Designing a minibinder against a rhodanese domain-containing protein from Bruchini

The starting design was an 82-residue helical minibinder directed against a rhodanese domain-containing protein from Bruchini. All structures and binding effects described here were computed rather than measured.

Target sequence: MQFSGWWLNTKQHQNMVFDRITYHEMKQLIDKMPANTTIIDVREHQEVRQTGVIGSSVNIPLSELKNALKKMNDKAFHKKYGVEKPAVTDHIIFYCLKEDRAERGADIVQSFGYKNIKIFEGGFELWEENEKN

Starting binder sequence: LYYILLYLLLQFYYYIERYGPRSVTKSERRRARDYYKDYRAIANASGELPYYASDEIYLILAELYIIIDDLDDLDEDDDDDD

Predicted structure:
Amino acid sequence: MQFSGWWLNTKQHQNMVFDRITYHEMKQLIDKMPANTTIIDVREHQEVRQTGVIGSSVNIPLSELKNALKKMNDKAFHKKYGVEKPAVTDHIIFYCLKEDRAERGADIVQSFGYKNIKIFEGGFELWEENEKN
Amino acid sequence: LYYILLYLLLQFYYYIERYGPRSVTKSERRRARDYYKDYRAIANASGELPYYASDEIYLILAELYIIIDDLDDLDEDDDDDD
Repeated sequence: MQFSGWWLNTKQHQNMVFDRITYHEMKQLIDKMPANTTIIDVREHQEVRQTGVIGSSVNIPLSELKNALKKMNDKAFHKKYGVEKPAVTDHIIFYCLKEDRAERGADIVQSFGYKNIKIFEGGFELWEENEKN
Repeated sequence: LYYILLYLLLQFYYYIERYGPRSVTKSERRRARDYYKDYRAIANASGELPYYASDEIYLILAELYIIIDDLDDLDEDDDDDD
């Protein structure tokens, strides 16, 4: 059974696609972490507890994004997540296990005014596969 | 308890799908918020759900919570008309 939820129907299915980065680009990124870049892992806390995050990524589950990036002030964000809250002009890289949650997270955060958003193609699953090789 | 919470949350989502997001009262939204928090706590503690196999369900339930949180914010904004 397919859910055709009202939010899918009312959100003019825009076919918008965020820019992607590859495994090699991600590896270069975490090797030299630019100051104005934040990598966000939107998996649930339990998933991250089992595997860790990629590089210096911060784990903010999908349902927590609004509180973290719209409601929290800079001090609260830093205290909770250990990194500086990204400015709306900063670069944000989203990933999850694959891609679906990361795409939704990118949509949410774009609605808060963040303009430089990319998605790590293939997510943690691709990262883990390539790191074993 | 976990499957009961999942069922109740899906029923909230379906109800909002059919009747629109403004069809639910503050009390109903508070219950759904509490159900979602309990659902996440159990899922994160147990590890029983295949997190990779349930991405669609996670998206649906996360979206429900986001809708409810946005509706709660609108109610606050209506009180601050000055």

Binder helix 3 made most of the contacts. Its L59, A62, Y65 and I66 lay against a target surface that included L62, S63, R101, R104 and I108, while its I60 and I67 reached target F3 and W6. The same helix formed salt bridges from D55 to target R101, from E63 to target R104, and from D69, D70 and D73 to the target's K66/K71 patch. In helix 2, Y36 hydrogen-bonded to target S63, R40 paired with target E44 and E64, and N44 met target E44 and Q46. In helix 1, Y13 and E17 rested on target residues S4 to W7.

Each candidate was made by mutating the template, the best design up to that point, and was compared with it.

Candidate 1. In the I60R variant, the predicted interaction with the target was greatly strengthened. I60, in helix 3, had packed against target F3, whereas the arginine found no steady partner. The binder shifted: its N44 lost the earlier contacts with target E44 and Q46, its L49 settled on target Q46, and its Y58 on target E47. The benefit may therefore have come from the new seating rather than from any bond made by the arginine. This candidate became the template.

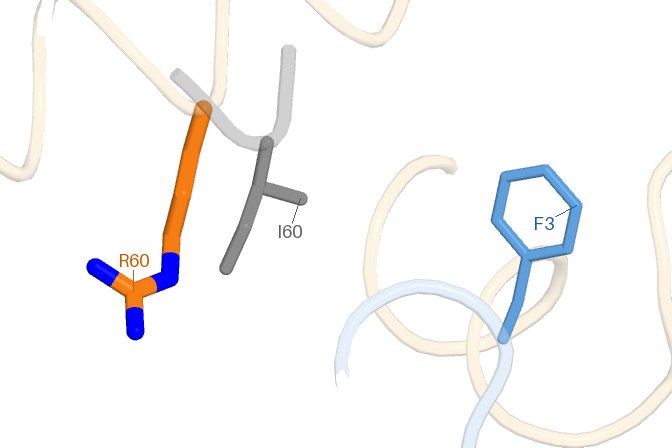
I60R is shown near target F3, with the old side chain in gray, the new one in orange and target residues in blue. Each close-up shows one of several predicted models, with close polar atoms joined by dashes; the text counts only contacts that most of the models share.

Candidate 2. The N44H/D55Y variant was built from the template and was predicted to be much the weaker binder. In the template, N44 of helix 2 shared a backbone hydrogen bond with target R49, and D55 of helix 3 paired with target R101, despite lying near the like-charged target D100. The variant could not be placed reliably on the target. Loss of the salt bridge was a plausible cause, but this pair alone could not separate the mutations.

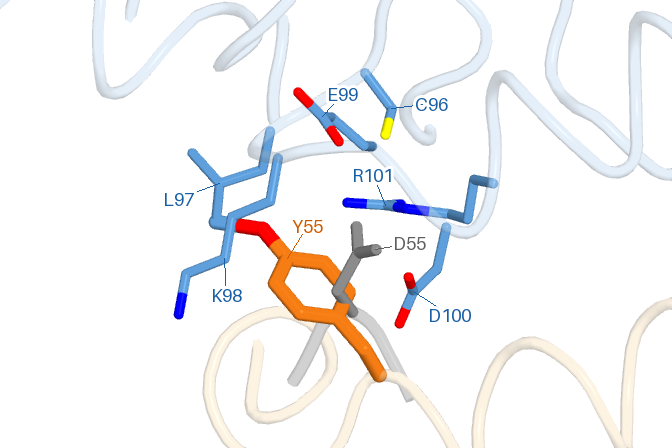
D55Y is shown with target residues C96 through R101.

Candidate 3. The D55Y variant's predicted affinity for the target decreased sharply. Again no dependable complex emerged, so this mutation was sufficient without N44H. Tyrosine is bulky and uncharged, and the result suggested that the attraction between aspartate and target R101 outweighed any repulsion from target D100.

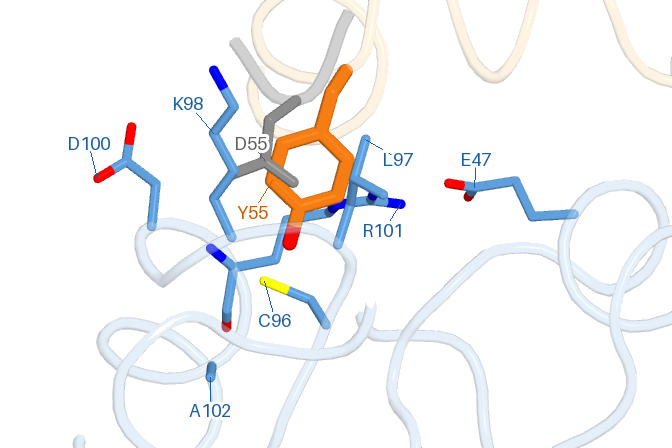
D55Y, laid onto the template's pose, is shown with target residues including K98, D100 and R101.

Candidate 4. In the Y52L/Y58I variant, the modelled interaction with the target was strengthened. Loop residue Y52 had made no steady contact, but leucine packed on target Q46, which binder L49 vacated. In helix 3, I58 kept the tyrosine's contacts with target E44 and R101 and gave up the one with target E47. Binder G47 also gained a backbone hydrogen bond with target Q50. The smaller aliphatic side chains may have let this region fit more closely, though neither was tested alone. Both were carried forward.

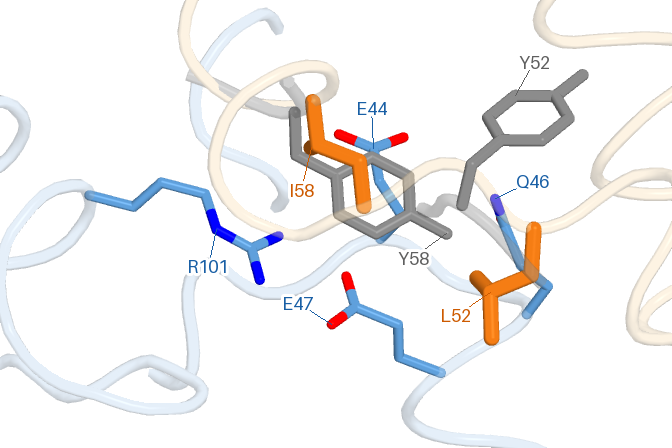
Y58I and Y52L are shown with target E44, Q46, E47 and R101.

Candidate 5. Built from the new template, the A45G variant was expected to bind far more weakly. A45 only grazed target R49, yet its replacement left the binding position uncertain. So slight a contact hardly explained the loss. More probably, the flexibility of glycine destabilized the end of helix 2.

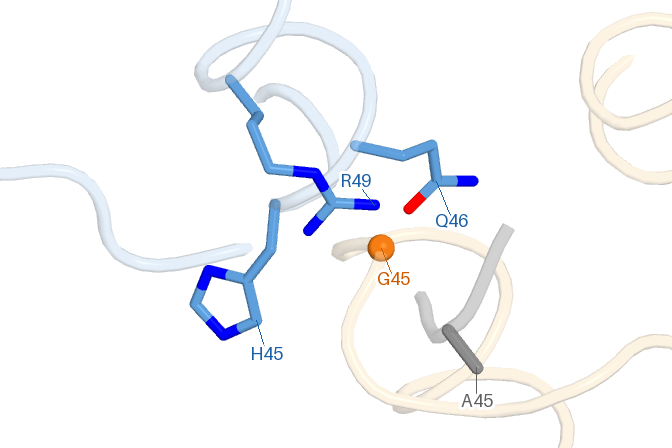
A45G, laid onto the template's pose, is shown with target H45, Q46 and R49.

Candidate 6. The E48D variant's computed affinity was essentially maintained. This loop glutamate had brushed target Q50, and the shorter aspartate brushed target Q46 instead, while binder Y13 gained packing on target W7. Shortening a peripheral side chain without changing its charge apparently mattered little. The template was retained.

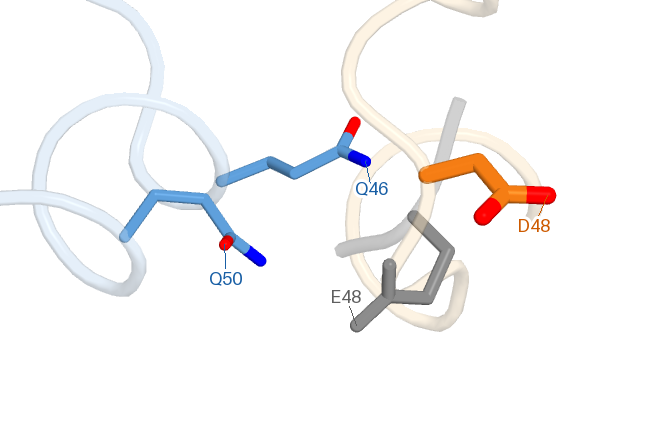
E48D is shown with target Q46 and Q50.

Candidate 7. In the E17Y/R40L/N44E/I58Y variant, the predicted interaction was greatly weakened. Position 17 lost its contact with target S4. L40 packed on target E44 and Q46 but could not replace the arginine's salt bridges to target E44 and E64. The new glutamate at 44 paired with target R49, and Y58 regained target E47. The pose shifted, and binder Y36 and E63 lost their packing on target S63 and R104, respectively. Removing the positive charge opposite an acidic patch was a likely contributor, although no single mutation could be blamed.

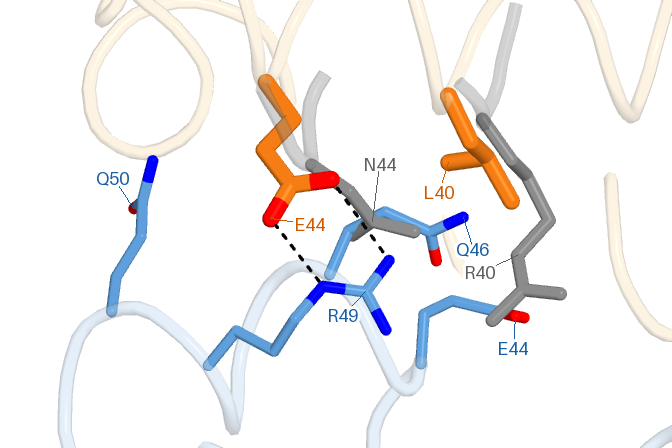
R40L and N44E are shown with target E44, Q46, R49 and Q50, with the old binder laid onto the new pose.

Candidate 8. The Y39K/D55S/I58Y/D78E variant was predicted to be a far weaker binder than its template. It had no well-defined position on the target. Y39 and D78 had lacked steady contacts, while I58 had packed on target E44 and R101. Serine at 55, like tyrosine before it, removed the charge that paired with target R101. This hinted that charge mattered there as well as size, but the accompanying mutations left the point open.

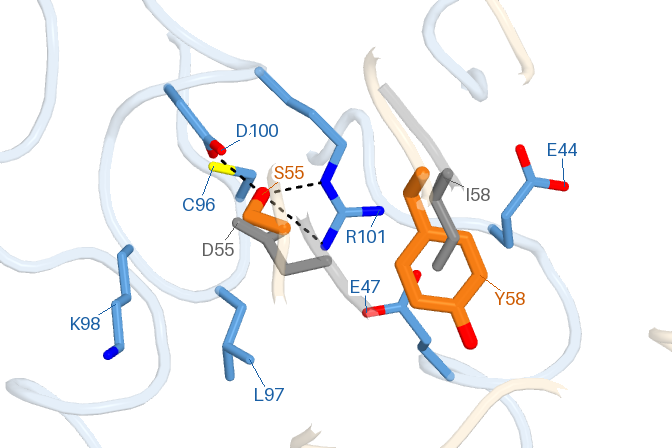
I58Y and D55S are shown with target residues including E44, E47, D100 and R101.

Candidate 9. The Y65R/D69E variant's predicted affinity decreased. Both positions lay in helix 3. R65 still packed on target S63, and E69 still lay against target K66, but its salt bridge moved from that lysine to target K71. The longer acid may have fitted less well, or the arginine may have been unwelcome near these lysines. Neither mutation was kept.

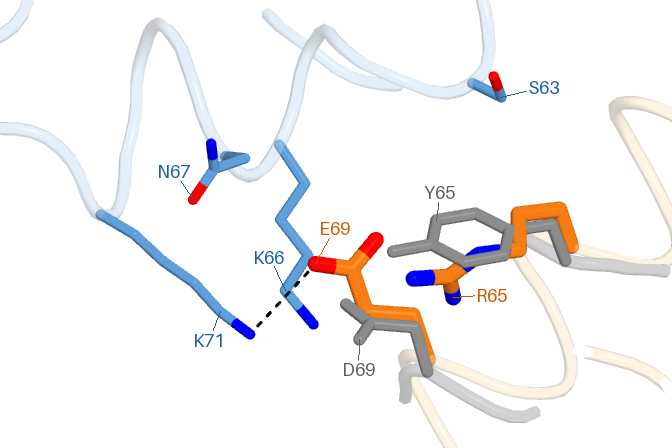
D69E and Y65R are shown with target S63, K66, N67 and K71.

Candidate 10. In the P21G/D69P variant, the computed interaction was severely weakened. Loop residue P21 had packed on target F3, and D69 had both packed and paired with target K66. The variant yielded no trustworthy complex. Proline would remove the charge and probably disrupt helix 3, while glycine would loosen the loop, so either could have contributed.

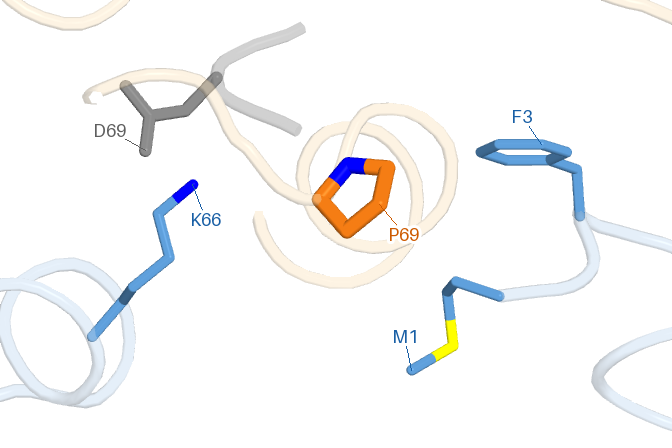
D69P, laid onto the template's pose, is shown with target M1, F3 and K66.

Candidate 11. The R40H variant, built from the same template, was modelled as the weaker binder. Histidine packed on target E44 but formed no salt bridge with it or with target E64. The binder shifted, and although it made some new contacts, its I66 left target L62 and I108 for target S63. Histidine is shorter than arginine and mostly neutral, so this result, like that of the variant containing R40L, suggested a need for a long, positive side chain.

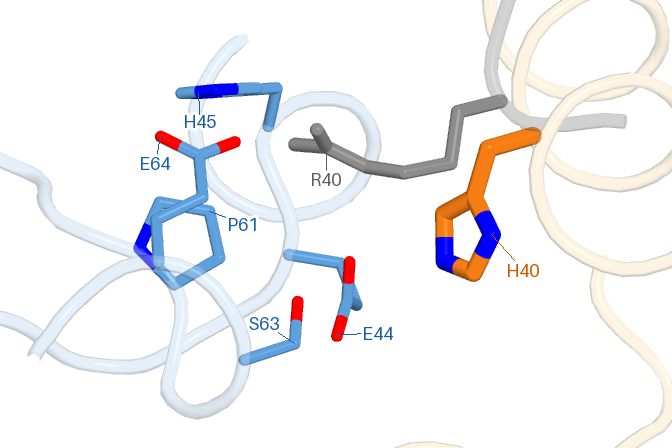
R40H is shown with target E44, H45, P61, S63 and E64.

Candidate 12. The D73W variant's expected affinity decreased. D73, in helix 3, had formed salt bridges with target K66 and K71, whereas tryptophan only skimmed target K66 and K70. Binder D69 picked up target K71 and binder P21 met target W7, but binder I66 lost target L62. The lysine patch seemed to favor a complementary charge over a large ring.

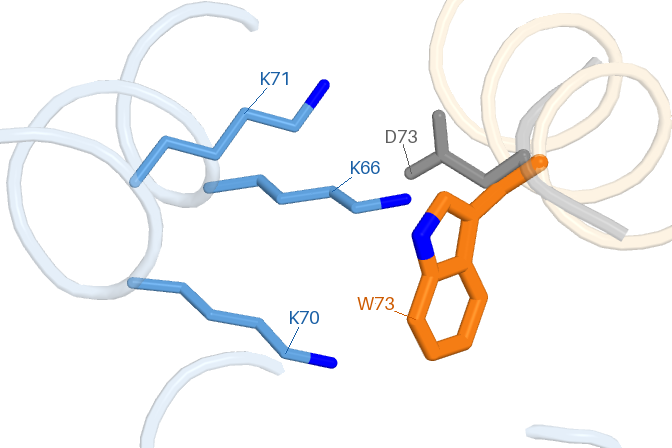
D73W is shown with target K66, K70 and K71.

Candidate 13. In the E17R/A32Y variant, the predicted interaction was greatly weakened. E17, in helix 1, had packed on target S4, and the arginine made only glancing contact with target F3 and W7. Position 32, in helix 2, had no steady partner before or after, and binder I67 gained packing on target W6. These small changes did not account for so large a loss.

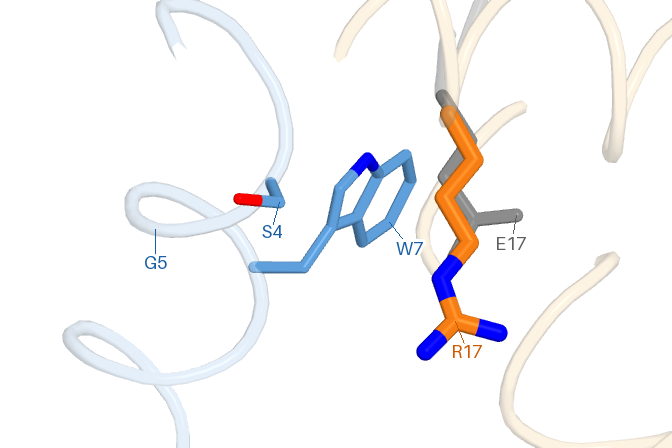
E17R is shown with target S4, G5 and W7.

Candidate 14. The Y36E variant was built from the template and was computed to be much the weaker binder. Y36, in helix 2, had both packed against and hydrogen-bonded to target S63, but glutamate held no steady contact. Binder R40 and I66 engaged the serine instead, and I66 left target L62. A flexible acid was apparently no substitute for a ring bearing a hydroxyl.

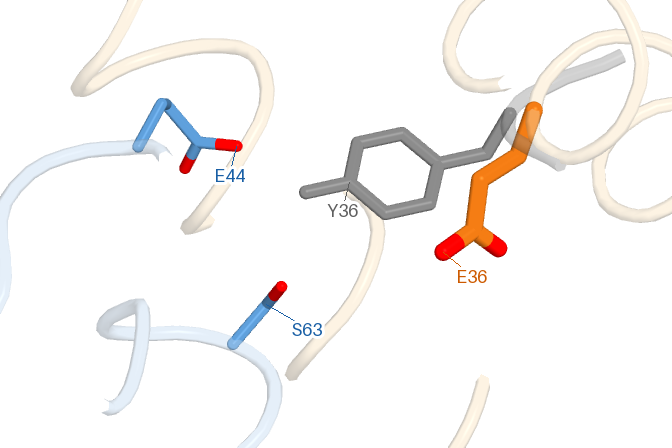
Y36E is shown with target E44 and S63.

Candidate 15. The A45Y/G47S variant's predicted affinity was about the same as the template's. Neither new side chain engaged the target steadily, and the backbone hydrogen bond between binder G47 and target Q50 disappeared, suggesting that it was dispensable. Tolerance of tyrosine at 45 fitted the idea that glycine there had harmed the helix. The template was unchanged.

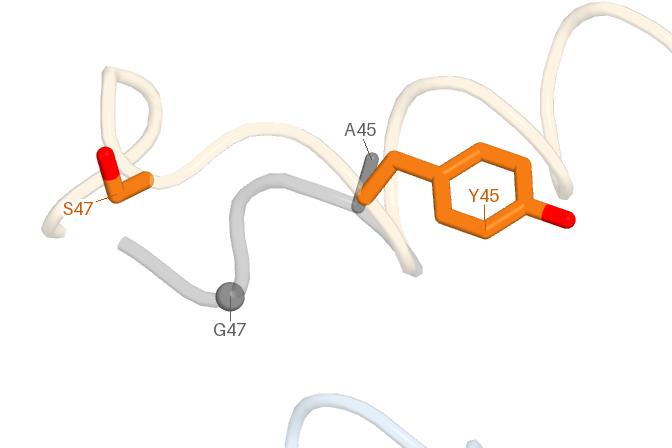
G47S and A45Y are shown with the old binder laid onto the new pose and no target residue close enough to be drawn.

Candidate 16. In the Y36I variant, the modelled interaction was greatly weakened. Isoleucine, like glutamate, failed to hold target S63. Binder R40 turned to that serine and lost its salt bridges with target E44 and E64, and binder I66 again left target L62. Hydrophobicity alone therefore seemed insufficient at position 36.

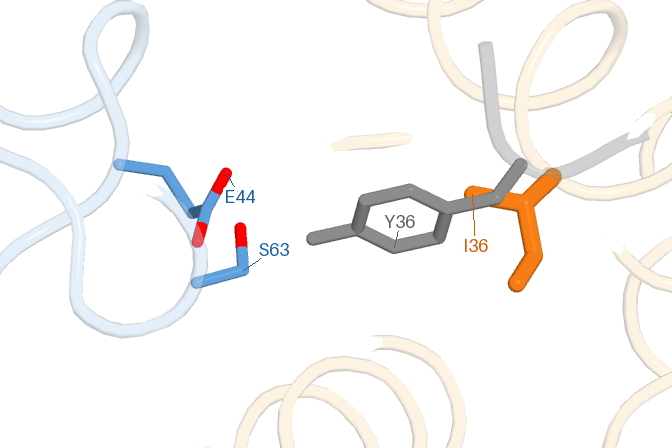
Y36I is shown with target E44 and S63.

Candidate 17. The R22G/G47D/L49P/P50D variant was predicted to be a stronger binder than its template. All these mutations lay in loops. D47 formed a salt bridge with target R49 in place of the glycine's backbone hydrogen bond with target Q50. Positions 22, 49 and 50 had no steady contacts before or after. The new charge pair was the most visible explanation, but altered loop shape may also have helped, and no mutation was isolated. The whole set was carried forward.

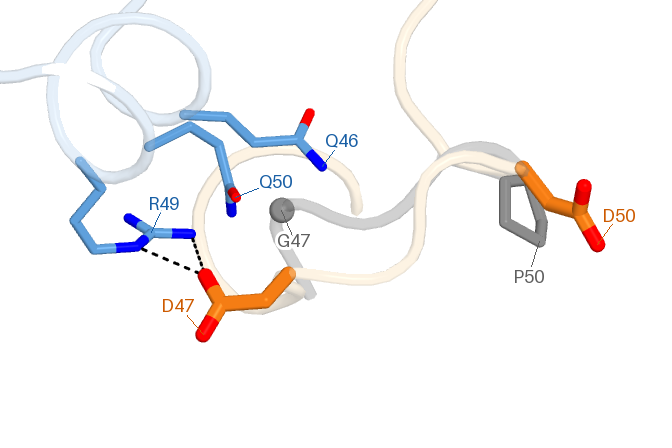
G47D and P50D are shown with target Q46, R49 and Q50.

Candidate 18. The R18N/I58V/A62E/Y65R variant's computed affinity decreased sharply. Its placement on the target could not be settled. R18 had made no steady contact, but in helix 3, I58 had packed on target E44 and R101, A62 on target L62, and Y65 on target S63. Forcing a larger, charged glutamate against the leucine was a plausible cause, although Y65R had also appeared in an earlier variant with weaker predicted binding.

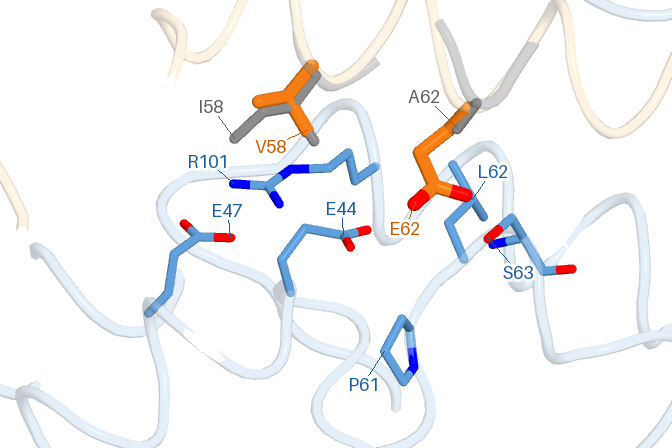
A62E and I58V, laid onto the template's pose, are shown with target E44, E47, P61, L62, S63 and R101.

Candidate 19. In the Y36V variant, the predicted interaction was greatly weakened. Valine made no steady contact with target S63, while binder N44 lost its packing on target H45 and binder I66 lost target I108. Like glutamate and isoleucine, valine lacks the tyrosine's reach and ring hydroxyl, and these candidates could not show which mattered more.

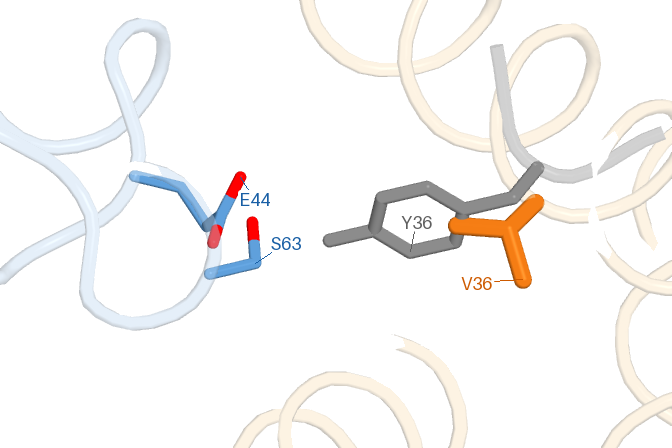
Y36V is shown with target E44 and S63.

The best design overall was candidate 17, which carried R22G, G47D, L49P, P50D, Y52L, Y58I and I60R. Its interface was modelled with confidence, and it was predicted to bind far more strongly than the starting design.

Final binder sequence: LYYILLYLLLQFYYYIERYGPGSVTKSERRRARDYYKDYRAIANASDEPDYLASDEIILRLAELYIIIDDLDDLDEDDDDDD

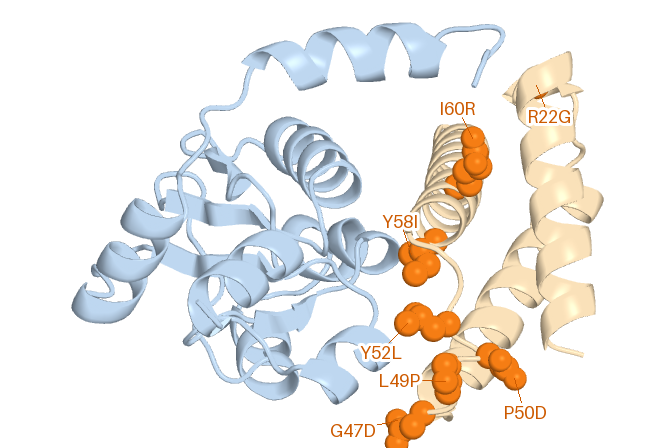
The whole final complex is shown with the target in pale blue, the binder in pale orange and the side chains that differ from the start as orange spheres.

Against this target, the predictions favored a tyrosine at binder position 36 to hold target S63, together with complementary charges across the site. Single mutations supported R40 opposite target E44 and E64, D55 opposite target R101, and D73 opposite target K66 and K71. Binder E63, D69 and D70 added acidic partners for target R104 and K66, and D47, introduced as part of a group, paired with target R49.

Between these polar anchors, the favored design used compact nonpolar side chains: binder L52 on target Q46 and E47, I58 on target E44 and R101, L59 on target R101 and R104, A62 on target L62, and I66 on target I108. None of these was tested alone. At position 60, the predictions strongly preferred arginine to isoleucine, even without a steady contact. They disfavored replacing Y36 with an acidic or aliphatic residue, trading the anchoring charges for neutral rings, and placing glycine at 45. Less certainly, they also argued against proline at 69, glutamate at 62, arginine at 65 and replacement of E17.